# Substitutions in a minibinder against a heme-degrading domain-containing protein

The target is a heme-degrading domain-containing protein from Phaffomycetaceae, and the starting design is an 87-residue minibinder. All structures and binding effects here are predictions, not measurements, and may be mistaken.

Target sequence: MSNQLSVETLLQQEAQLTIPQLDAATAFSIGSGALTYAADQYNGKSVVIDITAVSGATLFRAYQGQIQPDNELWVKKKRNTTIRYETSSLRFGKELASKGRTLADKGLDPLEYTNYGGSFPLRLRNAPHITIAVLTVSGLQDHQDHDVAVNAIKNVFKIETTY

Starting design: SAAGPQEIEDDDEPLTDEQYERHRERFIGQVAVAFQFFAQHVERALASGDPGGARAAIERELAQTLRGIEAQEQIFLERLARYEASQ

A model of the two together, with the target as the first chain:
Amino acid sequence: MSNQLSVETLLQQEAQLTIPQLDAATAFSIGSGALTYAADQYNGKSVVIDITAVSGATLFRAYQGQIQPDNELWVKKKRNTTIRYETSSLRFGKELASKGRTLADKGLDPLEYTNYGGSFPLRLRNAPHITIAVLTVSGLQDHQDHDVAVNAIKNVFKIETTY
Amino acid sequence: SAAGPQEIEDDDEPLTDEQYERHRERFIGQVAVAFQFFAQHVERALASGDPGGARAAIERELAQTLRGIEAQEQIFLERLARYEASQ
Repeated sequence: MSNQLSVETLLQQEAQLTIPQLDAATAFSIGSGALTYAADQYNGKSVVIDITAVSGATLFRAYQGQIQPDNELWVKKKRNTTIRYETSSLRFGKELASKGRTLADKGLDPLEYTNYGGSFPLRLRNAPHITIAVLTVSGLQDHQDHDVAVNAIKNVFKIETTY
Repeated sequence: SAAGPQEIEDDDEPLTDEQYERHRERFIGQVAVAFQFFAQHVERALASGDPGGARAAIERELAQTLRGIEAQEQIFLERLARYEASQ
């Protein structure tokens, strides 16, 4: 299990797992890749996969297993966190914990933000400082949701990583 | 730990010129991308062959795009205020 990811490793994931383009075809490839990975690694578990542009447009939405009543709330909270802080929600949570801080200490509404992993910034290779969309996974443990997101990108685009 | 360009910023600390410029560049880029997605949606709506449905879809998509840009604007204006306070 890779639930012991360091902040340094998470930073490297975010820097290296960039995408060549984002359109309907690549959103479908990434989302389908996340479903494939979840089926392989978390078979029998309920998972929601979402890709939403920072403009608010939904580019992909799908489910494995049972649709859960709170799926939309958790997807929204994770996405909001990645958009505001320009980081995977797992790294945000680990950075907060390392400083002994909570959402309340940052003045953040827990209905709108979260310190749980599962959302990941989608950035173009030719503009890697700009998050254009967020890949959000929810329904597993937070490090497992994150695992689905990063491996969807890594596997779909065959990215060789150095972390 | 010293603050690097990709580390989570402390909300209580002043922004450096470099941090501010990155936020400014990101916001401008996100606005440009938002309108690129809008244009793609318009193209798909017009290809549907239903002018009344296309009009409604375009109006709805523009409203959504503007709401998304407004959300990004609010985040950016918080950063601008923090930067101006440190000048």

The binder meets the target with an N-terminal loop and two helices. In the loop, Ile8 nestles among target Tyr85, Thr87, Phe92 and Glu95, while the backbone of Gln6 hydrogen-bonds to target Arg91. On helix 1, Arg26 and Gln30 make polar contacts with target Glu86, Val33 rests against target Ile132, and Phe37 covers target Leu22, Ala53 and Leu59. On helix 2, Gln64 meets target Gly56, while Glu78 and Arg79 engage target Arg84. Each mutant is built on the running best, initially this design, and compared with it.

1. Glu61Phe ranks about level with the starting design and is not kept. On helix 2, the glutamate only grazes target Ala57, and the phenylalanine finds no lasting partner. A large hydrophobic group presumably offers little where it has nothing to cover.

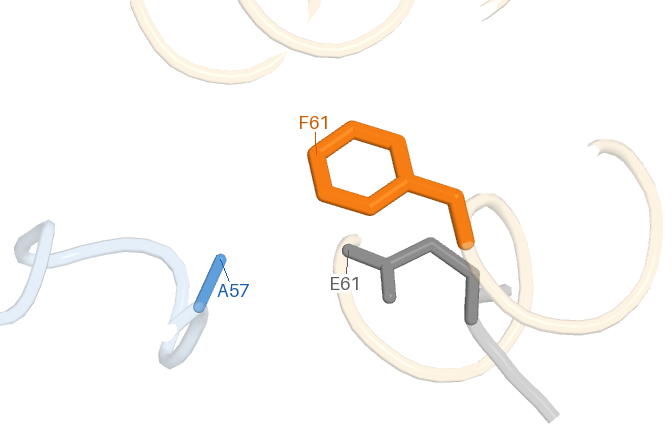
Glu61Phe near target Ala57, with the old side chain in gray, the new one in orange and target residues in blue. Only one of the repeated predictions is pictured each time, with dashes for its possible hydrogen bonds; the discussion ignores those that don't recur across predictions.

2. Gln30Phe/Ile75Val scores below the running best. Gln30 lies against target Val54 and hydrogen-bonds to target Glu86 and the Thr131 backbone, while Ile75, on helix 2, brushes target Ile83 and Arg84. The mutant cannot be placed reliably on the target, so its contacts are unknown. Phenylalanine cannot supply glutamine's hydrogen bonds, which may matter, but the effects of the two substitutions are not separated here.

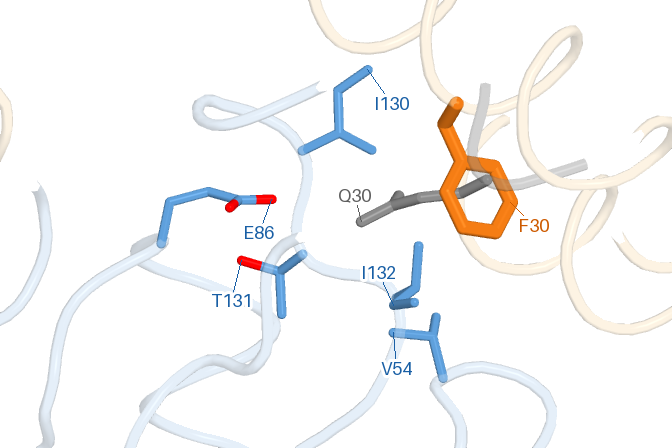
Gln30Phe with target Val54, Glu86, Ile130, Thr131 and Ile132.

3. With Arg26Met/Gln30Arg, predicted binding is essentially unchanged, and the running best stands. Met26 stays against target Glu86 but gives up the salt bridge to it and a hydrogen bond to the target His129 backbone. Arg30 forms its own bridge to Glu86, keeps the contacts with target Val54 and Thr131, and adds a hydrogen bond to the target Ile83 backbone. Moving the positive charge one turn along the helix may balance losses with gains.

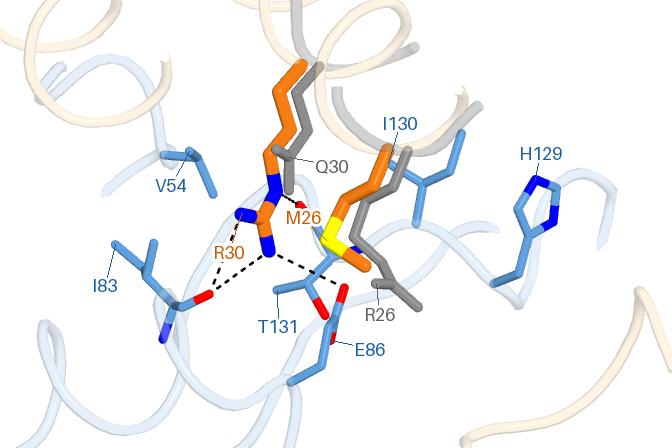
Arg26Met/Gln30Arg with target Val54, Ile83, Glu86, His129 and Thr131.

4. Gln72Tyr ranks far higher and becomes the running best. The glutamine, on helix 2, hardly reaches target Val54 and Ile83, whereas the tyrosine settles against both. Covering these hydrophobic side chains with a ring is a likely source of the gain. Elsewhere, binder Val33 and Ala34 now meet target Val54 and binder Pro5 meets target Ala15, although binder Gln64 loses its hydrogen bond to the target Gly56 backbone.

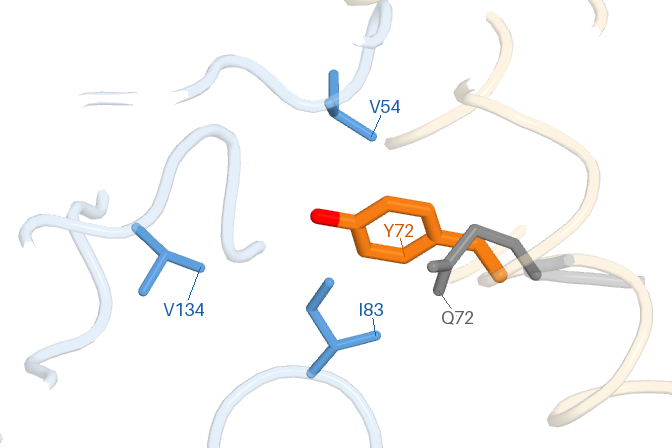
Gln72Tyr with target Val54, Ile83 and Val134.

5. Gly68Ala makes predicted binding far weaker and is discarded. Gly68, one helical turn from Tyr72, skims the target's Val54, Ser55 and Gly56 loop. The added methyl group presses against Val54 and Ser55, and the binder shifts. Its loop gains polar contacts with target Lys99 and Lys106, but Asp11 loses a salt bridge to that same Lys106, Pro5 leaves target Ala15, and Gln30 leaves target Val54. There may be too little room for the methyl group in this design.

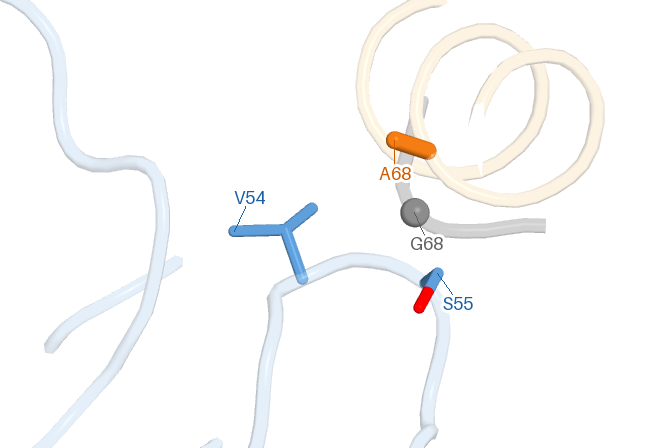
Gly68Ala with target Val54 and Ser55, the old binder superimposed on the new pose.

6. Ser1Asn scores much like the running best and is not carried forward. Neither residue holds a contact with the target from the tip of the binder's loop, so exchanging one small polar group for another probably has little to affect.

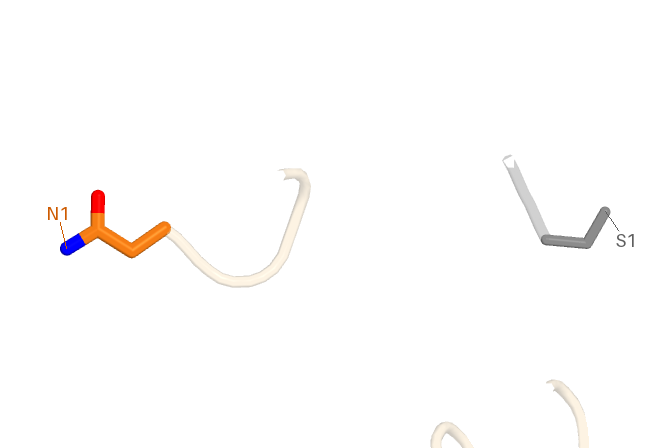
Ser1Asn, with the old binder superimposed on the new pose and no target residue near enough to draw.

7. Ala3Asp/Tyr72Leu scores above the running best, and both substitutions are carried forward. Binder position 3 has no stable target contact before or after. Leu72 keeps the hydrophobic contact with target Val54 but not with Ile83. The backbone of binder Ile8 gains a hydrogen bond to target Glu95, while binder Val33 and Ala34 part from target Val54, and binder Gln64 from target Ala57. The smaller leucine might fit more easily, or the aspartate might act through longer-range electrostatics, but the contacts do not clearly explain the gain, and neither substitution can be credited alone.

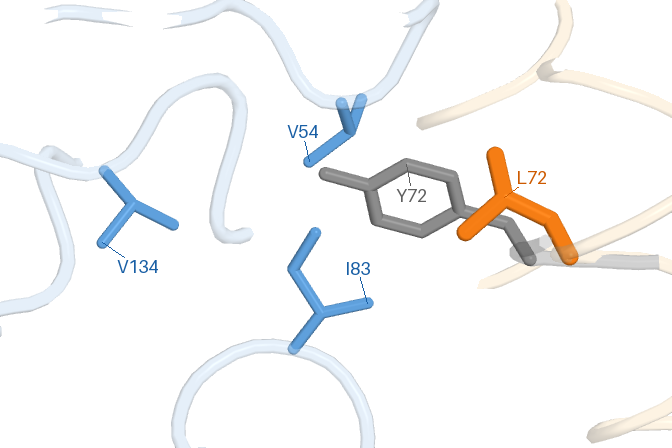
Tyr72Leu with target Val54, Ile83 and Val134.

8. Gln64Val leaves the ranking about where it is, so glutamine stays. Both side chains lie against target Gly56, which suggests that a short nonpolar group serves this contact as well as a longer polar one.

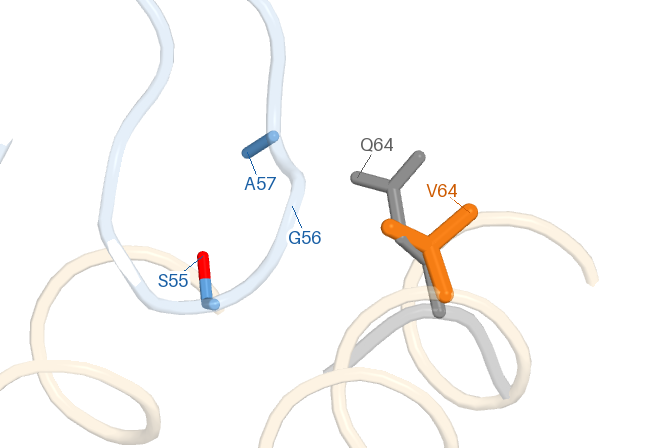
Gln64Val with target Ser55, Gly56 and Ala57.

9. Gln30Phe, now on its own, ranks lower. The ring contacts target Val54, Ile130 and Ile132, but the hydrogen bond to the target Thr131 backbone disappears. Binder Val33 loses target Ile132, and binder Phe37 trades target Leu22 and Ala53 for Leu124. New loop contacts, from Asp10 to target Arg101 and from Asp11 to target Tyr85, evidently do not compensate. Since glutamine and arginine both bond to Thr131, position 30 appears to suit a flexible hydrogen-bonding side chain better than a rigid ring that disturbs its neighbors.

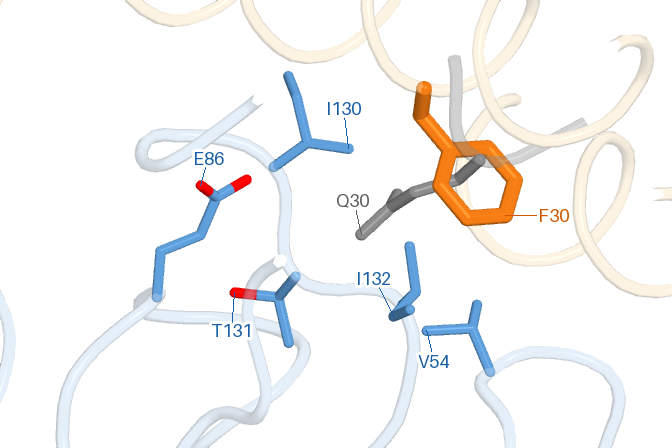
Gln30Phe among target Val54, Glu86, Ile130, Thr131 and Ile132.

10. Ser1Ala has no appreciable effect on predicted binding, and serine remains. As with asparagine, no persistent target contact forms, consistent with a chain end that contributes little.

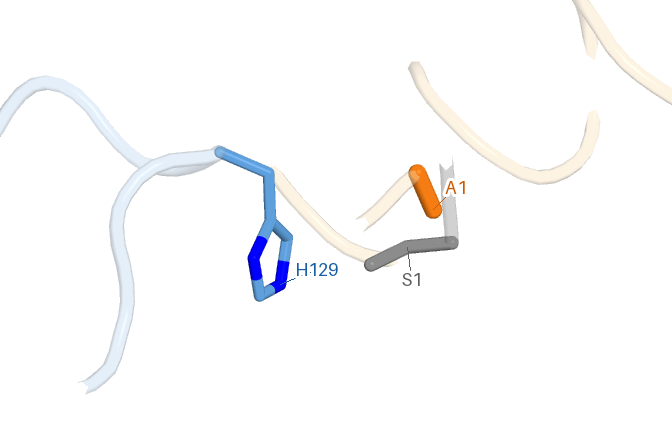
Ser1Ala with target His129.

11. Gly29Tyr scores on a par with the running best and is not adopted. On helix 1, the glycine only brushes target Ile130, while the tyrosine spreads over target Ala127, Ile130 and Ile132. Binder Arg26 and Gln30 also gain contact with Ile130, and binder Pro5 loses target Leu11. The ring is accommodated, but the contacts do not show why the extra packing brings no benefit.

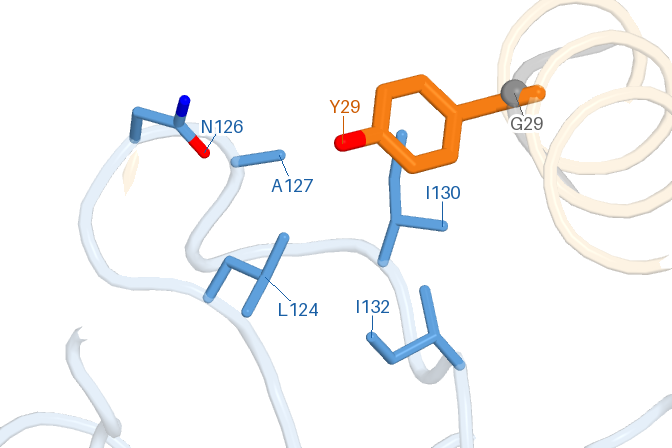
Gly29Tyr with target Leu124, Asn126, Ala127, Ile130 and Ile132.

12. For Asp11Pro, predicted binding is weaker. The aspartate in the binder's loop forms a salt bridge with target Lys106, which the uncharged proline scarcely reaches. Losing that charge pair is the simplest explanation, although proline's restricted backbone could also contribute.

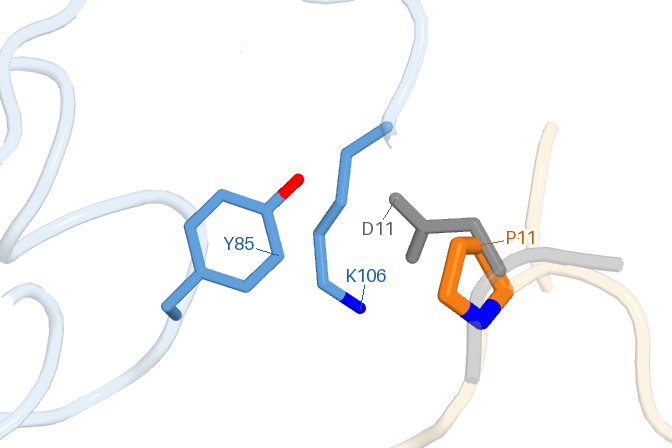
Asp11Pro with target Tyr85 and Lys106.

13. Glu61Met ranks about the same and is set aside. The glutamate's glancing contact with target Ala57 goes, and methionine, like phenylalanine earlier, establishes nothing in its place. This position seems peripheral to the interface.

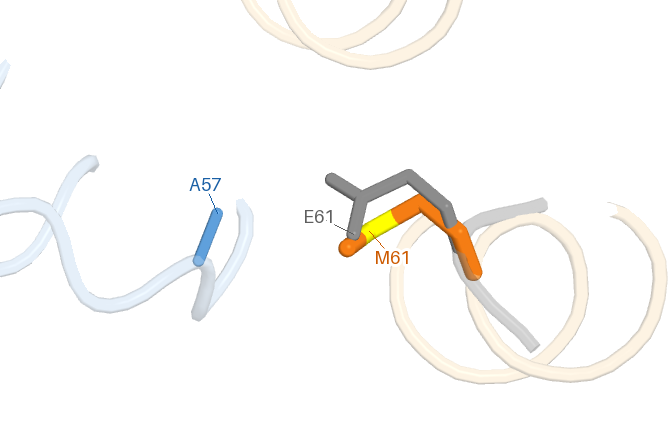
Glu61Met with target Ala57.

14. Gln64Met also scores close to the running best, which is retained. Methionine keeps the contact with target Gly56 and extends to target Ala57, while the backbone of binder Ile8 loses its hydrogen bond to target Glu95. These changes may offset each other, or, as valine suggests, position 64 may simply be tolerant.

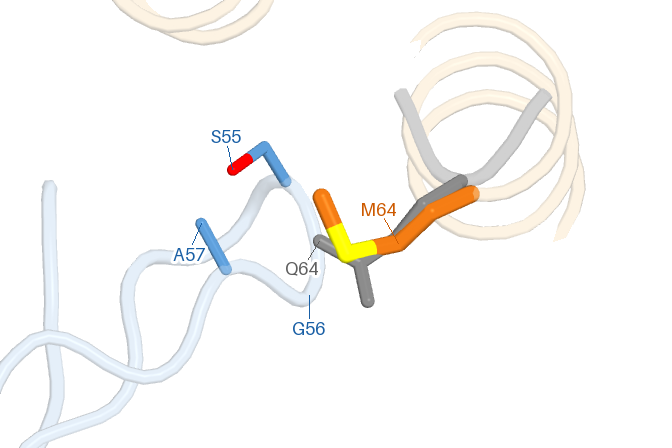
Gln64Met with target Ser55, Gly56 and Ala57.

15. Gly68Ala, this time alongside Asp3 and Leu72, gives stronger predicted binding and is kept. Where glycine only skims target Val54 and Ser55, alanine sits against Ser55. Binder Val33 regains target Val54 as binder Gln30 and Leu72 release it, and binder Phe37 loses target Leu22. The same substitution ranks far lower in mutant 5, which differs only in having Ala3 and Tyr72. Because positions 68 and 72 share a helix face, a plausible reading is that leucine leaves room for the methyl group and tyrosine does not, though a role for position 3 is not excluded.

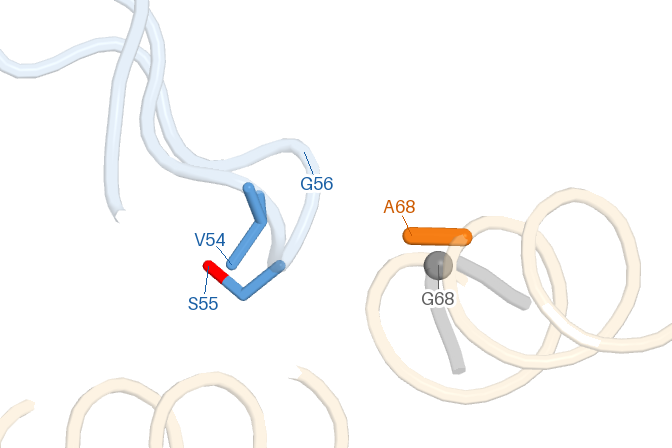
Gly68Ala with target Val54, Ser55 and Gly56.

The best design overall is mutant 15, which carries Ala3Asp/Gly68Ala/Gln72Leu relative to the start. It ranks far higher than the starting design, and its interface is predicted with confidence.

Final design: SADGPQEIEDDDEPLTDEQYERHRERFIGQVAVAFQFFAQHVERALASGDPGGARAAIERELAQTLRAIEALEQIFLERLARYEASQ

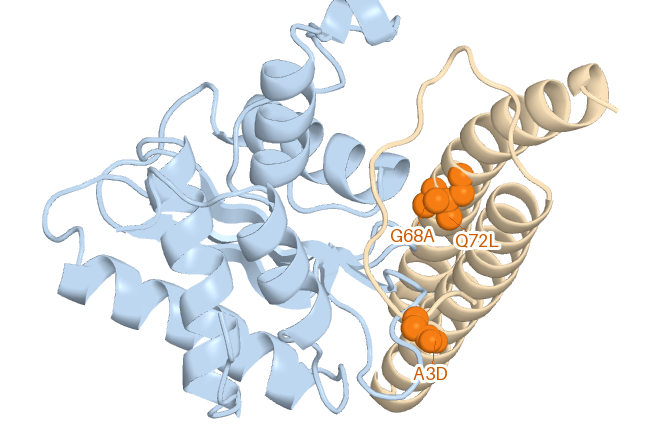
The final complex, with the target in pale blue, the binder in pale orange and the side chains of Ala3Asp/Gly68Ala/Gln72Leu as orange spheres.

The predictions favor a binder that combines hydrophobic contacts with well-placed polar ones. In the final model, binder Ile8 lies against target Tyr85 and Phe92, binder Val33 and Phe37 cover the surface around target Val54, Ile132 and Leu59, and binder Ile75, Glu78 and Arg79 meet target Arg84, although none of these positions is varied alone. The favored polar groups are an acidic residue at binder position 11 for target Lys106, a hydrogen-bond donor at 30 for the target Thr131 backbone, and probably an arginine at 26 or 30 for target Glu86.

Near target Val54 and Ser55, the predictions favor a hydrophobic side chain at binder position 72 and a small one at 68, chosen together, with leucine and alanine in the top-ranked design. They disfavor Ala68 alongside Tyr72, phenylalanine at 30 and proline at 11, while the substitutions tried at binder positions 1, 29, 61 and 64 make little predicted difference.